The target is a Gag-pol polyprotein from Lithospermum erythrorhizon, possibly a single domain of it.

Target sequence: MGGDKPKMVLLNANNYAIWKTKMMDRLYVKQLAKPIEKKGVKPTEFTQDWNELDRRCLVYIRDYIDFGIIHHLENEETAYGCWTKLEGLYERKIAAHKVGLVRQLSKLRYLDDQPITEHLN

Starting binder sequence: SVAAQIESTLAQMESTIAQIDVASDDDDLKARVRRELRNSRAKFRRLKKNGTQEELEEFYIMTRGVLKWIKWRLKTLQ

Structure prediction before any mutation:
């Protein structure tokens, strides 16, 4: 059966929001999402090998990280640890500049055009 | 001798990538790690000519992280 999936993008400093969405979709389709959905905590009813599932999830995530930033993840040994590290590095609290007053909120959907520049190194 | 540490790191990357070539049929993985070694060598040459000490140290940190990833990835194939 041919590979009909579009090519996955590598995470870099400029595409976290899109990468996160695409990665969650892929993890769900591959049945690897539980370590992220359950925040690294094995559900009581889970009867299969949790550590193997976590390892598979971790490998999958780390295969789609740009090498320019992979060193930020070198100490993360679990899928959820890796996931939260990436959130801490690249997910910004958008204050809406603390003043949502100057903004019209007739849409709300998604601010995909705006490059998100981290003030991390 | 950050430059010497970078040289050693790049040599270890090459050796580890050769092991991935043998251990894996994943052409995307192989192409990705070979491209990274090529790019790292090219960047190192530029930094040796024109880079500051701080730029070399940052490059060393990054390349150590890549080497750790490549070794870890090889281990997952075995």

All structures and binding effects described here are computed estimates, which only experiments could confirm.

The first step puts methionine in place of Arg32, in the binder's second helix, and is predicted to destabilize the complex severely. The arginine donates hydrogen bonds to the backbone of the target's Asp63 and Ile65 while resting against its Phe67. With methionine, the model finds no reliable binding arrangement. Methionine is long and flexible but cannot donate these bonds, which suggests that they anchor the binder. The starting design remains the template for further mutation.

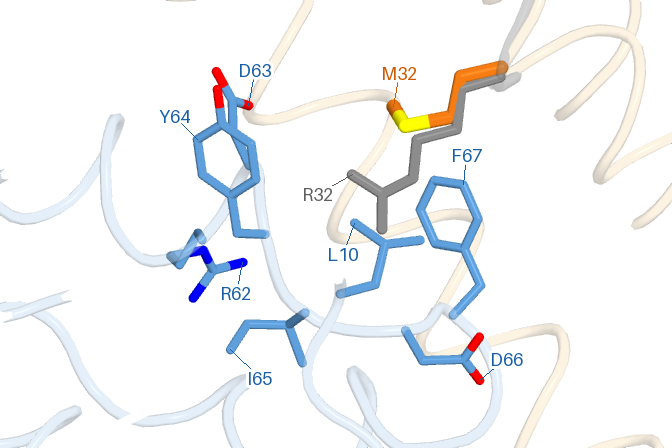
Methionine (new side chain, orange) in place of Arg32 (old side chain, gray), with target residues in blue, including Asp63, Ile65 and Phe67. Here and below, any dashes link polar atoms that lie close in one sampled model; the discussion ignores those that don't recur across predictions.

The next step, leucine in place of Met62 and phenylalanine in place of Trp69, both in the third helix, outperforms the template in silico. Methionine lay against the target's Gly68, whereas leucine meets its His71. Phenylalanine keeps tryptophan's contacts with target residues Arg62, Phe67 and Ile70 but gives up a hydrogen bond to the Arg62 backbone. The binder's Asp26 also comes near the like-charged Asp63 of the target. Better nonpolar fit may outweigh these costs, though neither mutation can be credited alone. Both enter the template.

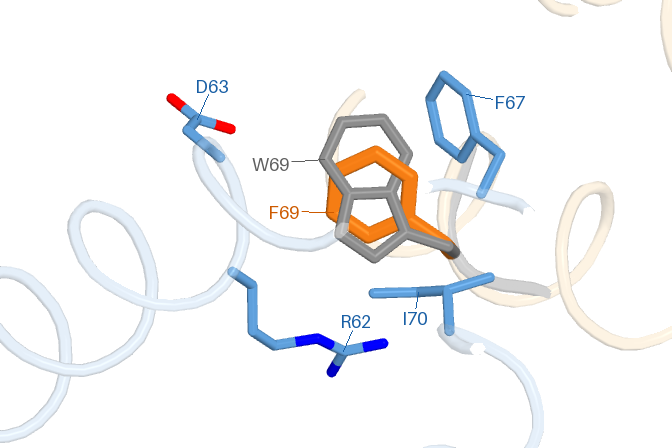
Phenylalanine in place of Trp69, beside the target's Arg62, Asp63, Phe67 and Ile70.

With leucine in place of Glu36, the binder is far less likely to bind, by the model. This second-helix glutamate lies against the target's Phe67, and the variant has no dependable placement on the target. Leucine might seem a natural partner for an aromatic ring, but hydrophobicity is apparently not enough here, and its shorter reach may matter. Glu36 stays.

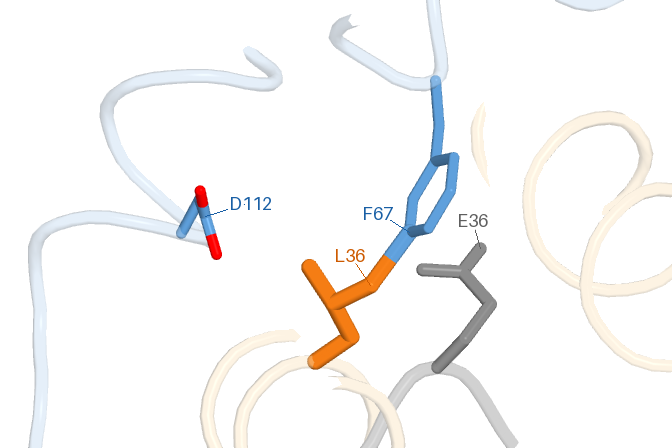
Leucine in place of Glu36, with the target's Phe67 and Asp112.

Isoleucine in place of Leu62 is superior by the score and is carried forward. Leucine sat against the target's His71, while its isomer only grazes Phe67, Gly68 and His71 in this comparison. A salt bridge between the binder's Lys68 and the target's Glu74 also disappears. These contacts do not explain the gain.

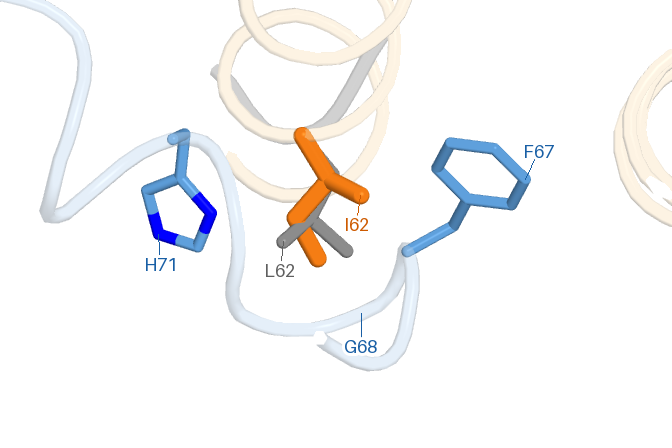
Isoleucine in place of Leu62, near the target's Phe67, Gly68 and His71.

Leucine in place of Arg73 is expected to hurt badly. From the third helix, arginine leans on the target's Val59 and forms a salt bridge with its Asp63. Leucine could in principle supply the nonpolar contact but has no charge, and the model can no longer position the binder with confidence. The ion pair is probably important, and the template keeps Arg73.

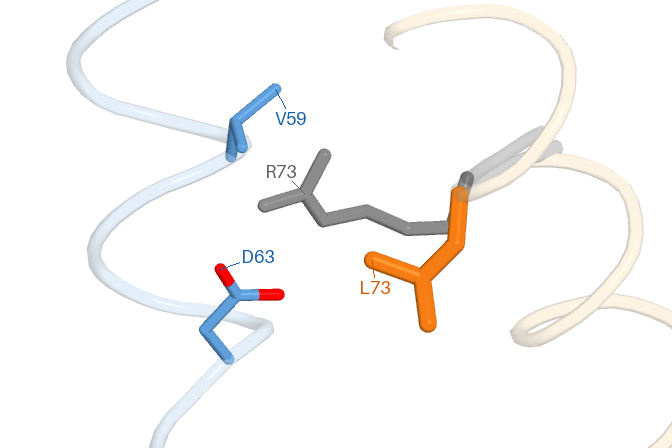
Leucine in place of Arg73, with the target's Val59 and Asp63.

A step combining tryptophan in place of Arg32 with methionine in place of Val66 underperforms in silico by a wide margin. In the template, both binder residues touch the target's Phe67, and Arg32 also contacts its Leu10 and makes the two backbone hydrogen bonds. No credible complex emerges for the variant. Losing the arginine could be sufficient, as in the first step, so little can be concluded about Met66. Neither mutation is kept.

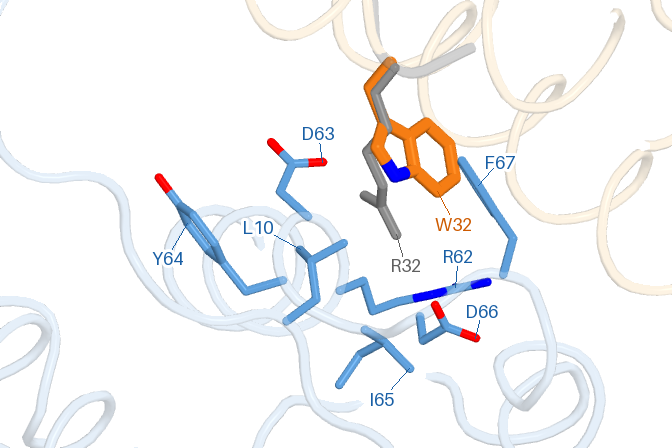
Tryptophan in place of Arg32, among target residues including Leu10, Asp63, Ile65 and Phe67.

Alanine in place of Ile61 is inferior by the score. This third-helix isoleucine presses against the target's His71, which alanine's methyl group hardly reaches. The likely cost is the loss of close packing on the histidine ring, and Ile61 is retained.

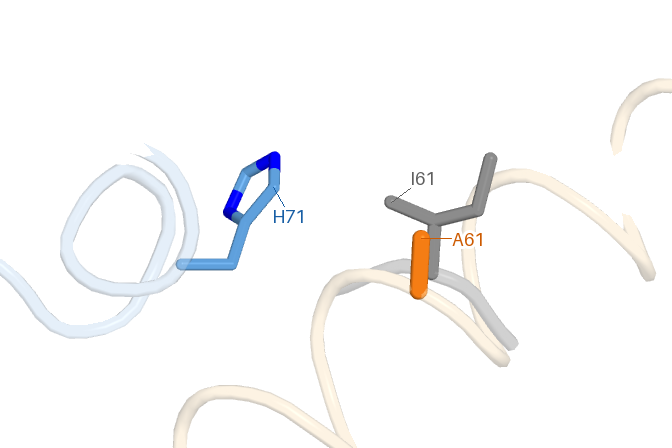
Alanine in place of Ile61, next to the target's His71.

Lysine in place of Arg34, together with phenylalanine in place of Tyr60, leaves predicted binding essentially unchanged. Neither position, in the second and third helices respectively, makes lasting contact with the target before or after. The mutations are also conservative, preserving a positive charge and an aromatic ring. The template stays as it is.

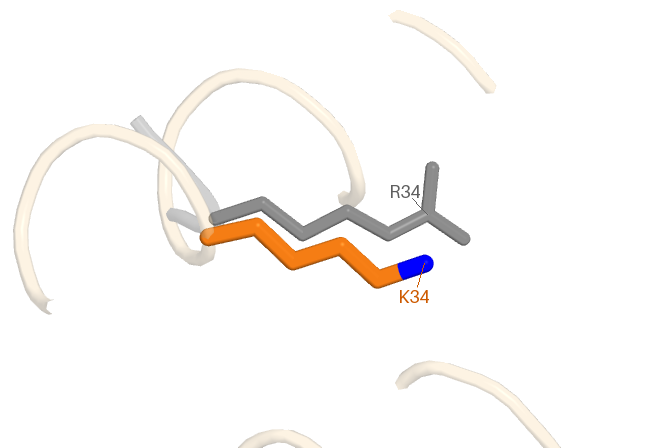
Lysine in place of Arg34, with no target residue close enough to be drawn.

Aspartate in place of Glu36 is predicted to destabilize the complex greatly. It still touches the target's Phe67, but the binder shifts. Binder residue Asn39 moves against that ring as Arg32 and Phe69 lose contact with it, and the binder's Thr76 parts from the target's Val59. Since the charge is the same and the side chain is one methylene shorter, reach again seems to matter. The mutation is dropped.

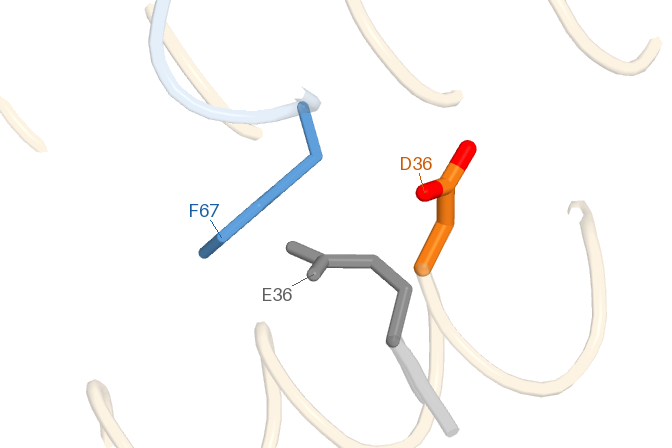
Aspartate in place of Glu36, beside the target's Phe67.

Arginine in place of Trp72, paired with phenylalanine in place of Leu77, is predicted to stabilize the complex. Near the end of the third helix, tryptophan covered the target's Leu58, Val59 and Arg62. Arginine keeps the Arg62 contact, despite their like charges, and extends to an acidic stretch of the target, where it lies against Glu74, hydrogen bonds to that residue's backbone and forms a salt bridge with Glu77. The binder's Phe69 also gains contact with the target's Asp63. Binder position 77 has no sustained contact in either form, so the new polar interactions are the more plausible cause, although the mutations are not tested separately. Both join the template.

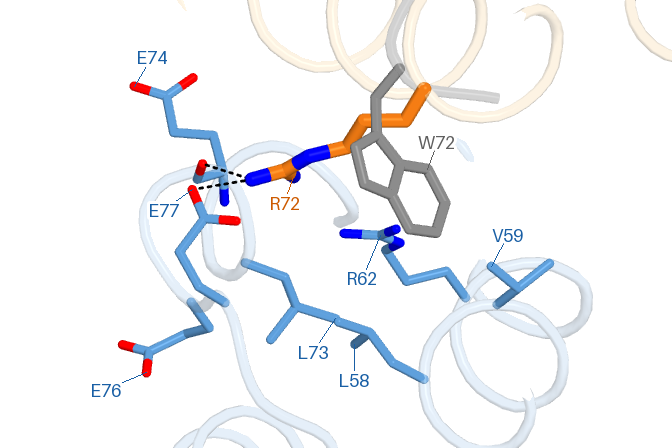
Arginine in place of Trp72, with target residues including Leu58, Val59, Arg62, Glu74 and Glu77.

Isoleucine in place of Arg32 makes the design much less likely to bind, by the model, which settles on no trustworthy arrangement. A short, branched hydrocarbon might suit the target's Leu10 and Phe67, but it offers nothing to the backbone carbonyls of its Asp63 and Ile65. As with methionine, nonpolar surface seems a poor substitute for those hydrogen bonds. Arg32 stays.

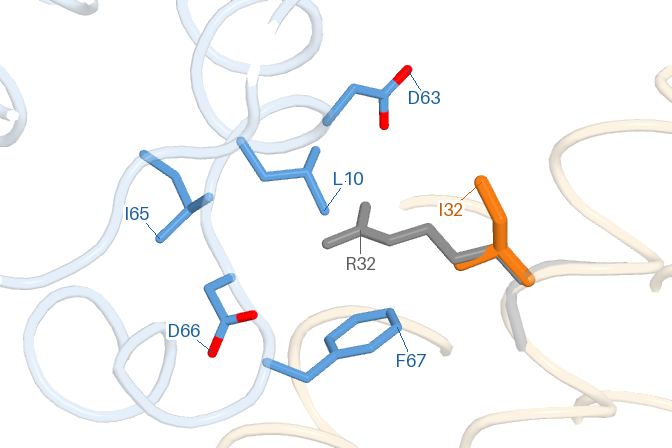
Isoleucine in place of Arg32, with the target's Leu10, Asp63, Ile65 and Phe67.

Lysine in place of Arg32 and glutamine in place of Arg72 are together expected to hurt severely. Again no convincing complex forms. Lysine preserves the charge but lacks the flat guanidinium group that can bridge neighboring carbonyls, and glutamine cannot form a salt bridge with the target's Glu77. Either loss could contribute, so this step does not establish whether lysine alone would serve. Both arginines remain.

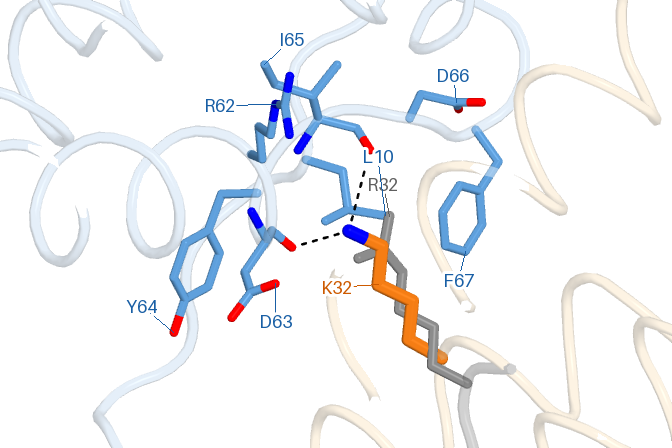
Lysine in place of Arg32, near target residues including Asp63, Ile65 and Phe67.

Tyrosine in place of Glu36 performs on a par with the template in silico. It maintains the contact with the target's Phe67, and the binder's Val33 now meets that ring too, while its Arg72 loses packing against the target's Glu74. A negative charge therefore appears unnecessary at position 36, and an aromatic ring may supply the reach that leucine and aspartate lack. The template is unchanged.

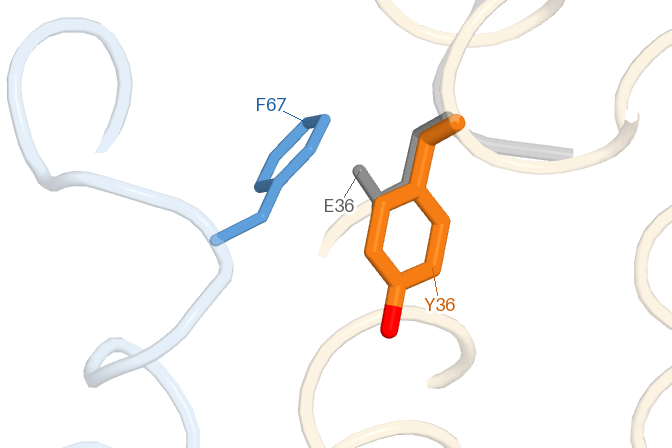
Tyrosine in place of Glu36, beside the target's Phe67.

Isoleucine in place of Val33, with tryptophan in place of Glu36, is about equal to the template by the score. Valine only skims the target's Phe67, whereas both new side chains lie against it. The binder's Arg72 again loses its packing on the target's Glu74. Extra bulk around Phe67 seems to be tolerated without net benefit, and neither mutation is adopted.

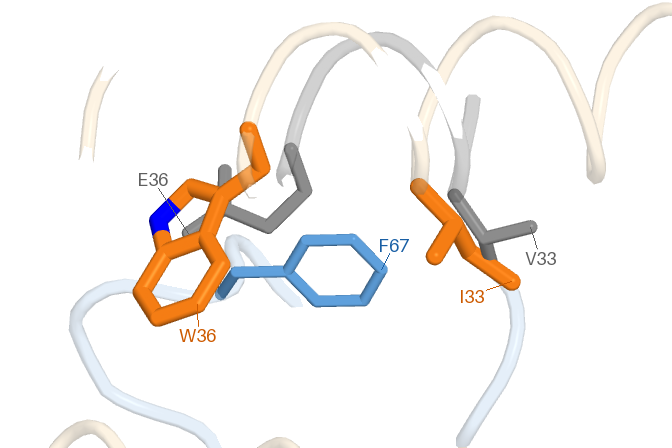
Tryptophan in place of Glu36 and isoleucine in place of Val33, with the target's Phe67.

The combination of leucine in place of Val66 and glutamate in place of Lys68 is far inferior by the score, and its position on the target is unresolved. In the template, valine touches the target's Phe67, while lysine lies along its Glu74 and hydrogen bonds to that residue's backbone. Glutamate would remove this donor and bring two negative charges together, and leucine might crowd the ring. Their effects cannot be separated, and both are discarded.

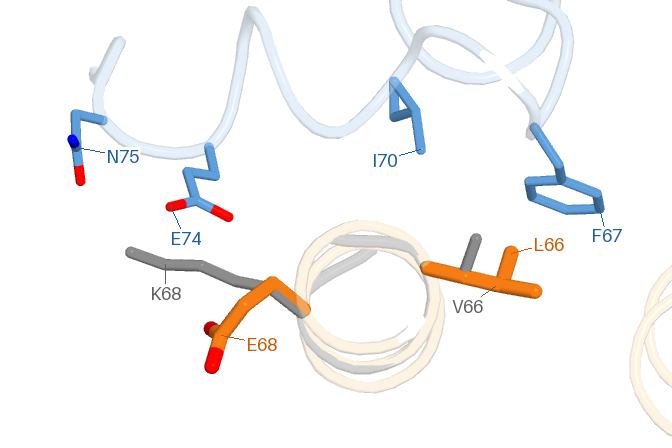
Leucine in place of Val66 and glutamate in place of Lys68, with the target's Phe67, Ile70, Glu74 and Asn75.

With isoleucine in place of Val33 and asparagine in place of Gly65, the design underperforms in silico. Position 33 only brushes the target's Phe67 in either form. Glycine, in the third helix, sits lightly against the target's Ile70, His71 and Glu74, and asparagine makes fuller contact with the latter two. However, the binder's Arg72 loses both its packing and its backbone hydrogen bond at Glu74. Ile33 was tolerated in another pairing, so crowding by asparagine is a reasonable but unproven explanation. Neither mutation is kept.

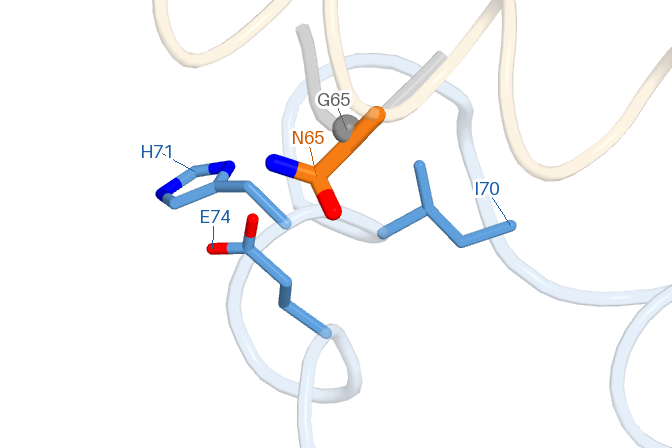
Asparagine in place of Gly65, near the target's Ile70, His71 and Glu74.

Tryptophan in place of Glu36, combined with proline in place of Arg72, is predicted to destabilize the complex substantially. Tryptophan keeps the contact with the target's Phe67, joined by the binder's Val33, but proline retains none of arginine's interactions. The binder's Arg73 also loses packing on the target's Val59 and Asp63, and its Thr76 leaves Val59. Because Trp36 was tolerated earlier, proline is the likelier cause: it lacks a backbone amide hydrogen and may distort the end of the helix. The template is retained.

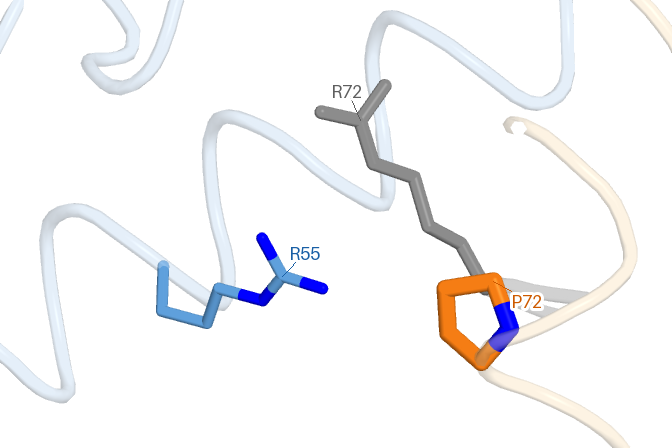
Proline in place of Arg72, with the target's Arg55.

The best design overall carries isoleucine in place of Met62, phenylalanine in place of Trp69, arginine in place of Trp72 and phenylalanine in place of Leu77. By the model, it is far more likely to bind than the starting design, and its interface is predicted with confidence.

Final binder sequence: SVAAQIESTLAQMESTIAQIDVASDDDDLKARVRRELRNSRAKFRRLKKNGTQEELEEFYIITRGVLKFIKRRLKTFQ

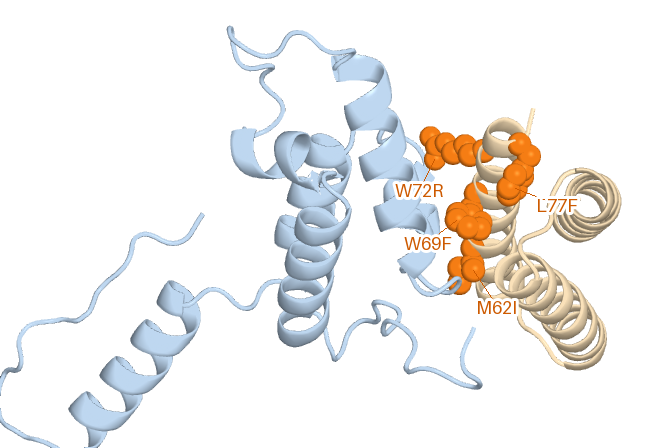
The whole final complex, with the target in pale blue, the binder in pale orange and side chains that differ from the start as orange spheres.

For this target, the predictions favor a nonpolar center flanked by basic side chains. Arginine at binder position 32 bonds to the backbone of the target's Asp63 and Ile65, and every variant lacking it fares much worse. The binder's Arg73 pairs with the target's Asp63, while its Arg64, Lys68 and Arg72 engage the target's Glu74, with Arg72 also reaching Glu77.

In the center, the binder's Val66, Phe69 and residue 36 surround the target's Phe67. Position 36 appears to need reach, accepting glutamate or a large aromatic ring but neither leucine nor aspartate. Isoleucines at binder positions 61 and 62 cover the target's His71 in the final complex, and the binder's Thr76 rests on the target's Val59.

The predictions argue against replacing Arg32 or Arg73 with nonpolar residues and against trimming Ile61 to alanine. More tentatively, since these mutations come only in pairs, they also disfavor an acid at binder position 68, a larger residue at 65 or 66, and proline at 72.